The target is an SMI1 / KNR4 family protein from Psychrobacter.

Target sequence: MKTNITGFGQLTNSEIEAFEKQYSINLPQEFRSFLMKYNGGKVYPETFVFHDKTDASSISYFLGIGLKEYYYNLSYTFDMFRDRVPNNLFPIARDPGGNLILVGLSGKELGKIYFWDHEFEADGNKPDMSNVHYLSSSLDTFLNELYEYGDHEIEDD

Starting minibinder: MKKLSSLEKSILFKKLFEFAKSEVSKSGFTEDEKKELLEEIIEKLVKYGFDKQVLEEEFFRIIK

Modelled complex:
């Protein structure tokens, strides 16, 4: 199933390079391409399952650069969470519960997609991987695996 | 308070968000009454482990 993406705009490569320079980071190519084409946005279908099938969630919106609504901006979210997520992971989207979808910036995590669970954030400790769950090997794979929640996915308990 | 999975939170959020949209659009609420309704819903969701700031950003768009 093809994912329908309703983007917030478009970016030039130089606008993304300015953001990268501001934060001293290098964004993975697949996410740079996503930003150039969509500059954040909403997706349909929006639901994803963890790679290990233990839980699922939905995407509220992907984040962008220079948007009028401050809460859609990468800068707003990164400033809030940068000392709370592992250094090699970068927030690219939010879910309704206040959790984050992250992309790996380098090494063996490069381009991989993760879920960061705010409820299990370590109090006063350095961020680690204990509240991070693997989602997908790449942004394109992640987007292609999105689905619409159905009735058979009812609440357990 | 019962602990919810991330999926259960997504389902609950969608249900209450649609409820809030419906109530605000159908009633003759004043702006203060609309805000009060949304704040009550937000407070209930926060008890389930939702992030208050994200909820405020999502819910208060209904009355913008």
């Amino acid at each position: 199933m093809k994912t329908n993406i309703t983007g917030f705009g478009q970016l030039t490569n130089s606008e993304i390079e300015a953001f990268e320079k501001q934060y001293s980071i290098n964004l993975p190519q697949e996410f740079r391409s996503f930003l150039m084409k969509y500059n954040g946005g909403k997706v349909y279908p929006e639901t994803f399952v963890f790679h290990d099938k233990t839980d699922a969630s939905s995407i509220s919106y992907f984040l962008g650069i220079g948007l009028k609504e401050y809460y859609y901006n990468l800068s707003y979210t990164f400033d809030m969470f940068r000392d709370r997520v592992p250094n090699n992971l970068f927030p690219i989207a939010r879910d309704p519960g206040g959790n984050l979808i992250l992309v790996g910036l380098s090494g063996k995590e490069l381009g991989k997609i993760y879920f960061w669970d705010h409820e299990f954030e370590a109090d006063g400790n350095k961020p680690d991987m204990s509240n991070v769950h693997y989602l997908s090997s790449s942004l394109d794979t992640f987007l292609n695996e999105l689905y619409e929640y159905g009735d058979h996915e009812i609440e357990d308990d | 308070m019962k602990k919810l999975s991330s999926l259960e939170k997504s389902i609950l959020f969608k249900k209450l968000f649609e409820f809030a949209k419906s109530e605000v659009s159908k009633s003759g609420f004043t702006e203060d009454e609309k805000k009060e309704l949304l704040e009550e819903i937000i407070e209930k969701l926060v008890k389930y482990g939702f992030d208050k700031q994200v909820l405020e950003e999502e819910f208060f768009r209904i009355i913008k």

All structures and effects on binding here are computed rather than measured, so they may be mistaken.

## Design 1: position 4

What does alanine in place of Leu4, in the binder's opening loop, do?

Result: It is predicted to impair binding. Leu4 has no lasting hold on the target, yet without it the binder cannot be placed reliably. The contacts do not explain why, and the starting design remains the current lead.

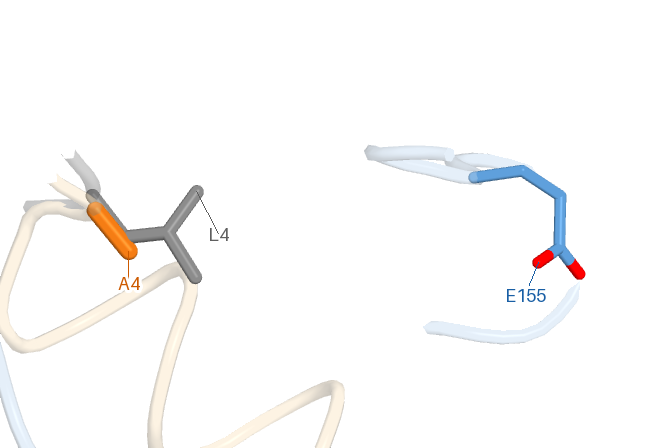
Alanine in place of Leu4 near target Glu155, with the old side chain gray, the new one orange and target residues blue. Only one of the repeated predictions is pictured each time, with dashes for its possible hydrogen bonds; the discussion ignores those that don't recur across predictions.

## Design 2: positions 9 and 54

How does the binder fare with tyrosine in place of Lys9 in helix 1 and isoleucine in place of Val54 in helix 3?

Result: This is a poorer predicted binder, with an uncertain placement. Tyrosine cannot keep Lys9's salt bridge to target Glu119, and isoleucine adds bulk where Val54 rests against target Gly98. Either could be responsible.

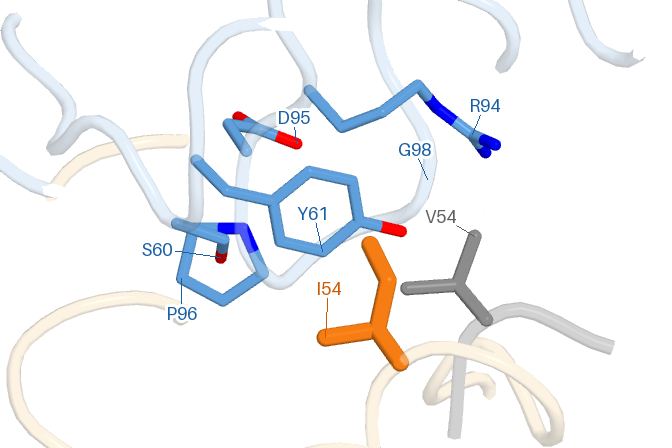
Isoleucine in place of Val54, with target Tyr61, Arg94, Pro96 and Gly98.

## Design 3: positions 4 and 57

What about lysine in place of Leu4, with arginine in place of Glu57 in helix 3?

Result: Predicted binding diminishes, and no dependable complex emerges. Glu57 lies against target Tyr71 and hydrogen-bonds to target Tyr76, so reversing its charge may hurt. However, replacing Leu4 alone already unsettles the model.

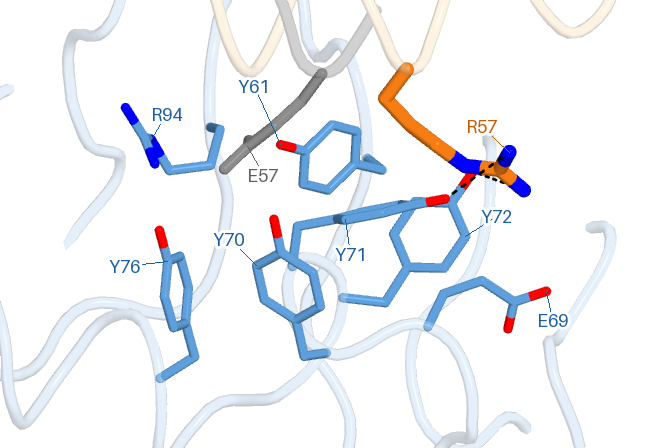
Arginine in place of Glu57, with target Tyr71, Tyr76 and Arg94.

## Design 4: positions 13 and 58

Suppose the binder has asparagine in place of Phe13 in helix 1 and lysine in place of Glu58 in helix 3. What follows?

Result: The pair is predicted to impair binding and leaves the binder's position in doubt. Phe13 covers target Pro96, a nonpolar contact that asparagine is ill suited to replace, while Glu58 only grazes target Ser60 and Tyr61. The ring may be the greater loss, but neither change is isolated.

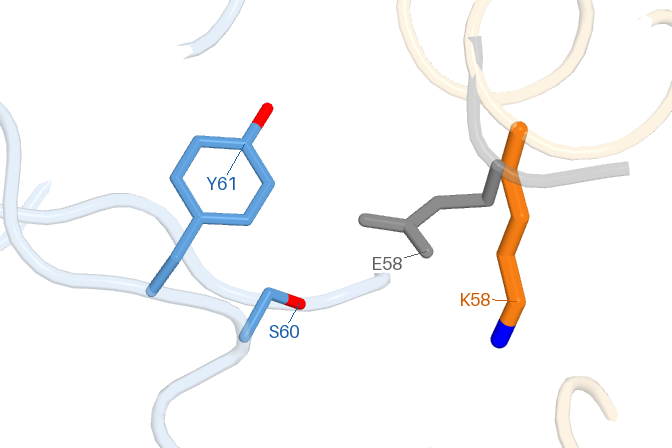
Lysine in place of Glu58, with target Ser60 and Tyr61.

## Design 5: position 48

What is the effect of arginine in place of Tyr48, in helix 2?

Result: Predicted binding is essentially unchanged, and the current lead stays. Tyr48 just brushes target Glu119, and arginine finds no steady partner despite its positive charge. Some hydrogen bonds from binder Ser10 and Asp51 disappear without evident cost.

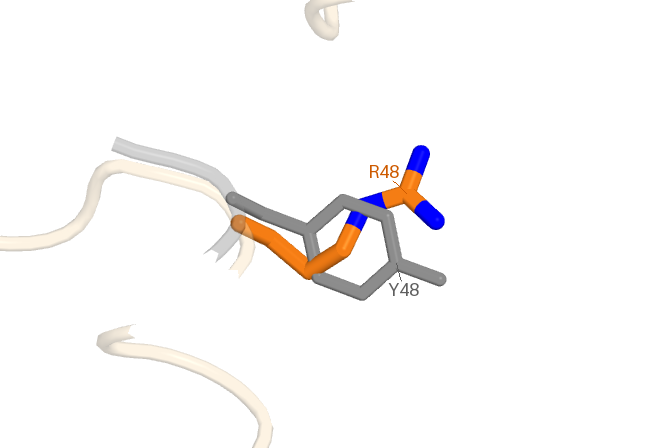
Arginine in place of Tyr48, with no target residue close enough to draw.

## Design 6: positions 57 and 58

What happens with aspartate in place of Glu57 and histidine in place of Glu58?

Result: Together they are predicted to boost binding greatly, making this the current lead. Asp57 gives up glutamate's bond to target Tyr76, but forms a salt bridge with target Lys42 and hydrogen-bonds to target Tyr71 and Tyr72. His58 nestles against target Lys42 and Ser60, bonding to the serine's backbone. A shorter acid and a polar ring seem to fit this tyrosine-rich patch more closely, though their shares cannot be separated.

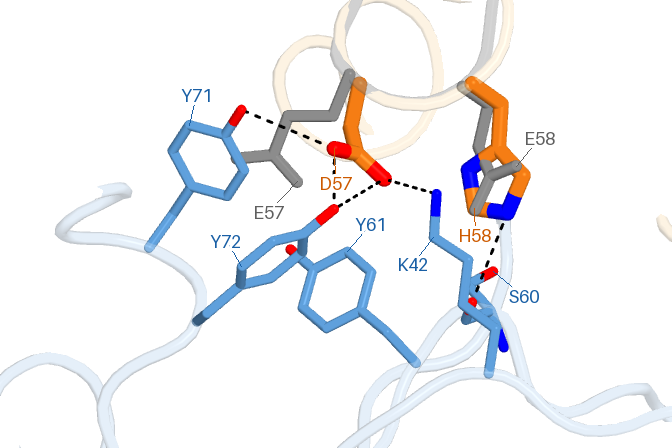
Aspartate and histidine in place of Glu57 and Glu58, with target Lys42, Ser60, Tyr71 and Tyr72 and the old binder laid onto the new pose.

## Design 7: position 10

How does alanine in place of Ser10, in helix 1, perform?

Result: It is a far poorer predicted binder. Ser10 sits against target Ser57 and hydrogen-bonds to the side chain and backbone of target Ser58, whereas alanine hardly reaches either. Since only a hydroxyl is removed, that group probably anchors the helix to the target's strand.

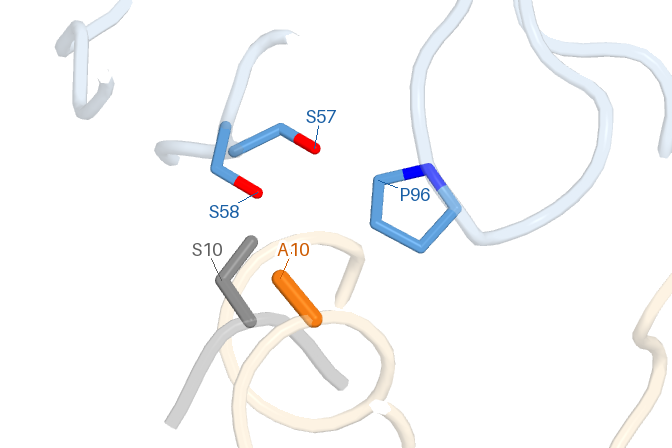
Alanine in place of Ser10, with target Ser57, Ser58 and Pro96.

## Design 8: positions 7 and 61

What comes of isoleucine in place of Leu7 in helix 1 and tyrosine in place of Arg61 in helix 3?

Result: Binding is predicted to diminish sharply. Ile7 keeps leucine's backbone bonds to target Asp55 and Ala56 and its contact with target Tyr149. Tyr61 of the binder merely leans on target Tyr71, losing arginine's salt bridge to target Glu69 and hydrogen bond to target Tyr72. That suggests position 61 is the costlier change, without proving it.

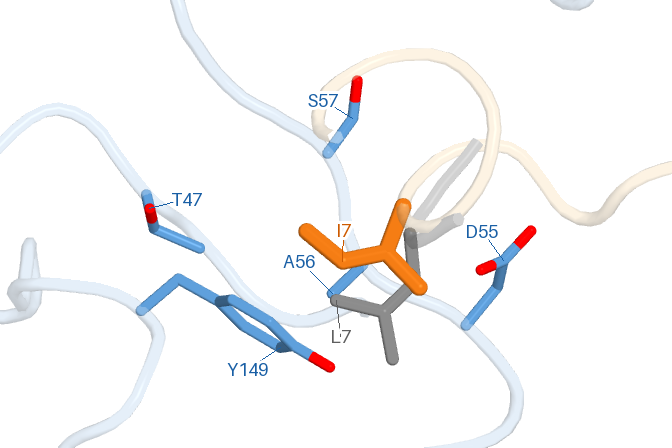
Isoleucine in place of Leu7, with target Asp55, Ala56, Ser57 and Tyr149.

## Design 9: position 51

What does lysine in place of Asp51, in the loop before helix 3, do?

Result: It is predicted to impair binding severely, with no trustworthy placement. Asp51 forms a salt bridge with target Arg94, bonds backbone to backbone with target Pro96 and touches target Gly98. A long, positive side chain may crowd this close approach and repel the arginine.

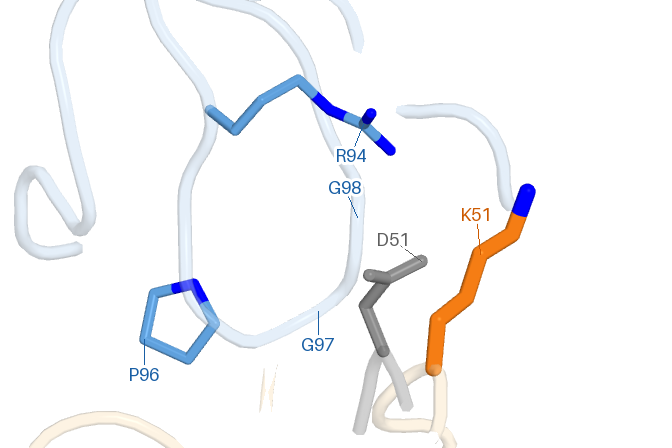
Lysine in place of Asp51, with target Arg94, Pro96, Gly97 and Gly98 and the variant laid onto the earlier pose.

## Design 10: positions 14 and 51

And alanine in place of Lys14 in helix 1, with phenylalanine in place of Asp51?

Result: This is a much poorer predicted binder, and its docking is unresolved. Alanine cannot make Lys14's salt bridge to target Glu148, and phenylalanine brings a large ring to the target's Pro96–Gly98 turn. Bulk at position 51 is again a suspect, though both changes may contribute.

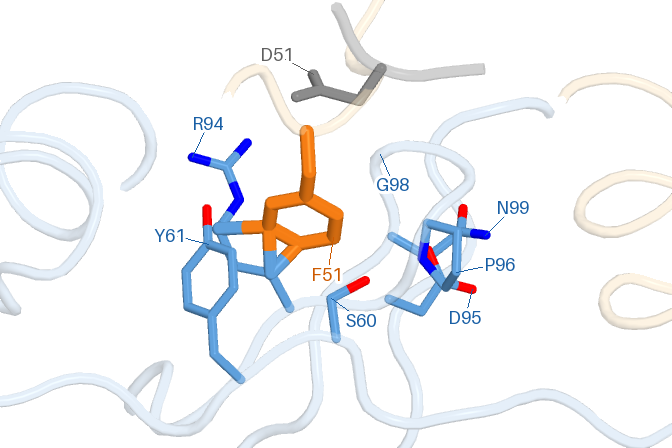
Phenylalanine in place of Asp51, with target Arg94, Pro96 and Gly98.

## Design 11: position 6

How does asparagine in place of Ser6, in helix 1, affect the binder?

Result: It is predicted to improve binding and joins the current lead. Where serine rests against target Ser57, asparagine hydrogen-bonds to target Asp55, Asn99 and Asp117 and touches target Phe115. Its longer amide can both donate and accept hydrogen bonds, which likely suits this polar cluster.

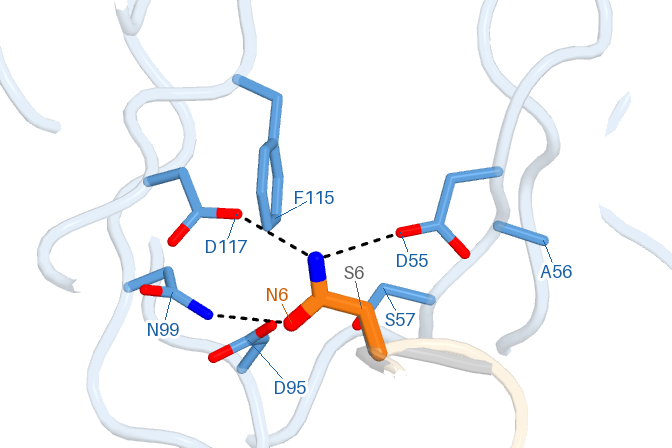
Asparagine in place of Ser6, with target Asp55, Asn99, Phe115 and Asp117.

## Design 12: positions 7 and 50

What about methionine in place of Leu7 and isoleucine in place of Phe50, in the loop before helix 3?

Result: This is a better predicted binder, and both changes carry forward. Met7 keeps the backbone bonds to target Asp55 and Ala56 but leaves target Tyr149. Ile50 meets target Pro96 as phenylalanine does, and binder Phe13 now reaches that proline too. These modest differences do not clearly explain the gain.

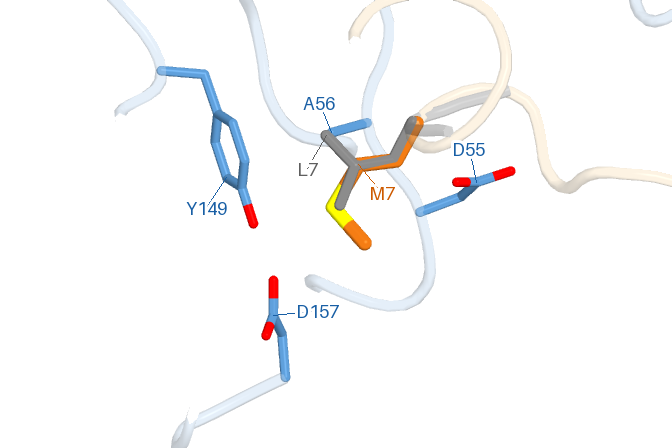
Methionine in place of Leu7, with target Asp55, Ala56 and Tyr149.

## Design 13: positions 53 and 57

What happens in helix 3 with histidine in place of Gln53 and methionine in place of Asp57?

Result: The changes are predicted to diminish binding. His53 hydrogen-bonds to target Tyr71 where glutamine uses Tyr70. Met57 spreads over target Tyr61, Glu69, Tyr71 and Tyr72, but lacks aspartate's salt bridge to target Lys42 and its side-chain hydrogen bonds. Broader contact may not repay lost polar pairing, though histidine could share the blame.

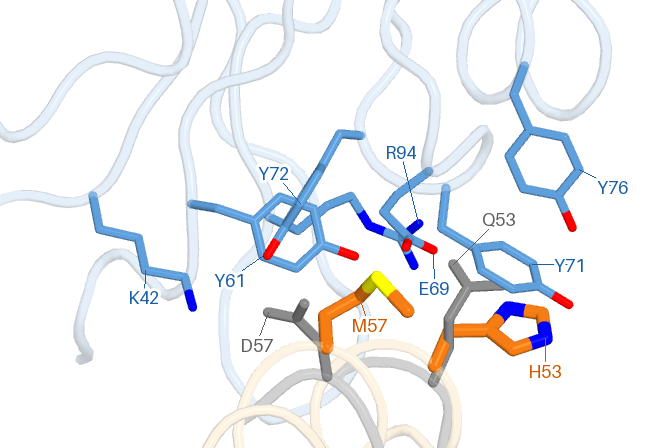
Methionine in place of Asp57 and histidine in place of Gln53, with target Lys42, Tyr61, Tyr71 and Tyr72.

## Design 14: position 52

What is the effect of glycine in place of Lys52, early in helix 3?

Result: Predicted binding is heavily impaired. Neither residue engages the target steadily, but binder Gln53, Val54 and Asp57 each lose a contact with a target tyrosine. Glycine is flexible and a poor helix former, so it may loosen the helix that presents them.

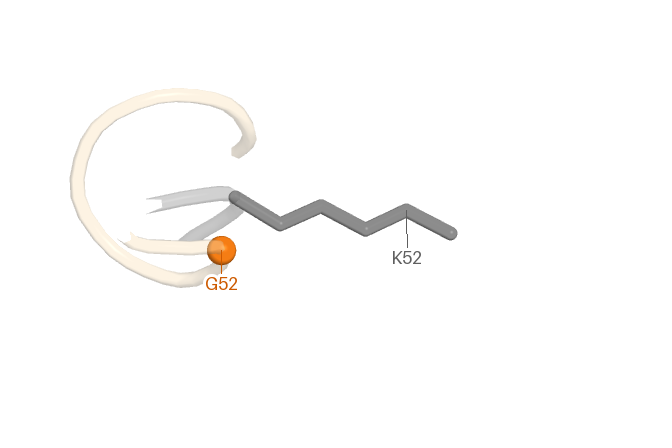
Glycine in place of Lys52, with no target residue near enough to draw.

## Design 15: positions 37 and 51

How does the binder fare with phenylalanine in place of Leu37 in helix 2 and alanine in place of Asp51?

Result: The pair is predicted to boost binding and becomes part of the current lead. Position 37 stays clear of the target, while the binder shifts. Ala51 moves its backbone bond from target Pro96 to Gly97 and touches target His118, and binder Met7 gains target Thr47 and Ser57. An acid is evidently dispensable at position 51, where small size may matter more. Phe37 could also contribute from within the binder.

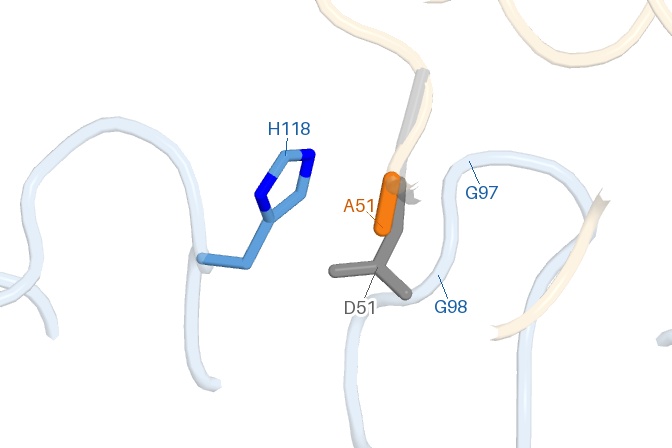
Alanine in place of Asp51, with target Gly97, Gly98 and His118 and the old binder laid onto the new pose.

## Design 16: positions 13 and 50

What follows from alanine in place of Phe13 and leucine in place of Ile50?

Result: This is a far poorer predicted binder, which the model cannot place with confidence. Alanine removes the ring over target Pro96, and leucine reshapes the side chain against target Gly97. As in design 4, losing Phe13 is a plausible cause, but it is never tested alone.

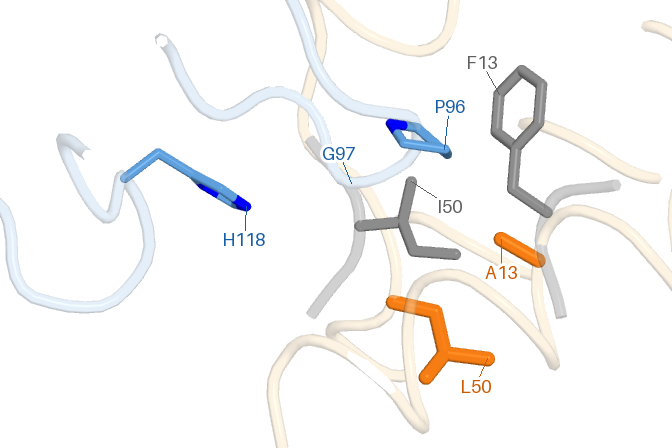
Leucine in place of Ile50 and alanine in place of Phe13, with target Pro96, Gly97 and His118.

## Design 17: positions 7 and 53

What about leucine in place of Met7, with glutamate in place of Gln53?

Result: A large drop in binding is predicted. Leu7 keeps target Ala56 and Tyr149 but misses methionine's contacts with target Thr47 and Ser57. Glu53 retains the hydrogen bond to target Tyr76 but loses target Arg94 and Met80, despite a charge that might attract the arginine. Binder Ser10 and Phe13 also leave target Pro96, suggesting a wider loss of fit from either change.

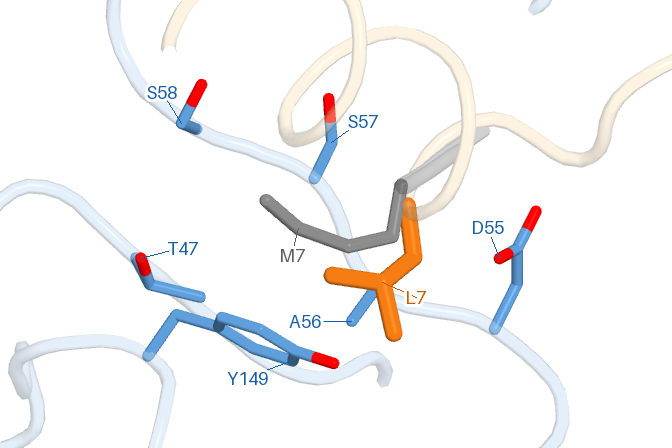
Leucine in place of Met7, with target Thr47, Ala56, Ser57 and Tyr149.

## Design 18: position 58

What does arginine in place of His58 do?

Result: It is predicted to impair binding. Both side chains lie against target Tyr61 and Tyr71, but arginine loses the hydrogen bond to Tyr61 and brings positive charge near target Lys42. Repulsion there probably adds to the cost.

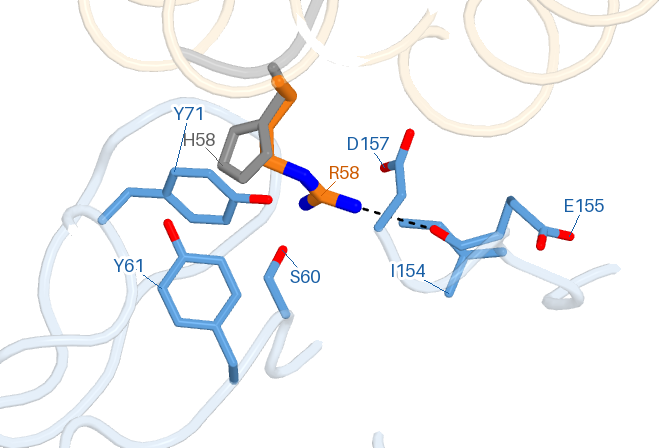
Arginine in place of His58, with target Ser60, Tyr61 and Tyr71.

## What the target wants

Design 15 is the best overall and a far better predicted binder than the start. It carries Asn6, Met7, Phe37, Ile50, Ala51, Asp57 and His58.

Final sequence: MKKLSNMEKSILFKKLFEFAKSEVSKSGFTEDEKKEFLEEIIEKLVKYGIAKQVLEDHFFRIIK

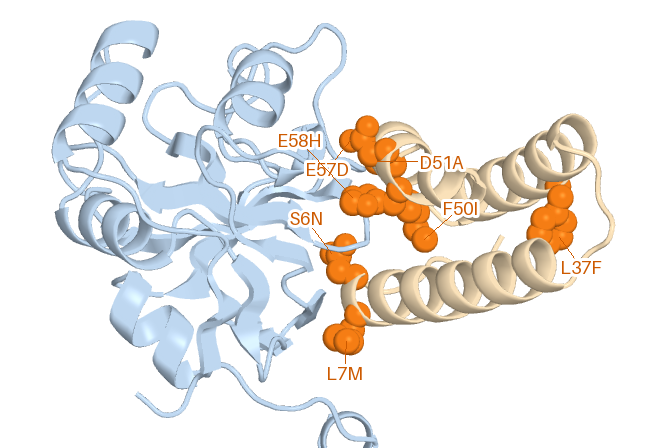
The final complex, with the target pale blue, the binder pale orange and side chains that differ from the start as orange spheres.

In helix 1, the predictions favor an amide at position 6 for target Asp55, Asn99 and Asp117, and a hydroxyl at 10 for target Ser58. With less certainty, they favor flexible methionine at 7, an aromatic ring at 13 over target Pro96, and lysines at 9 and 14 for target Glu119 and Glu46.

In the loop, they favor isoleucine at 50 and a small residue at 51, letting the backbone meet the target's Pro96–Gly98 turn. In helix 3, they favor polar groups among the target's tyrosines: glutamine at 53, aspartate at 57 and histidine at 58, with arginine at 61 for target Glu69. Several of these preferences rest on paired changes.

The predictions argue against bulky or positive side chains at 51, positive charge at 58, glycine at 52 and replacing Leu4, even though those last two positions make no steady contact with the target.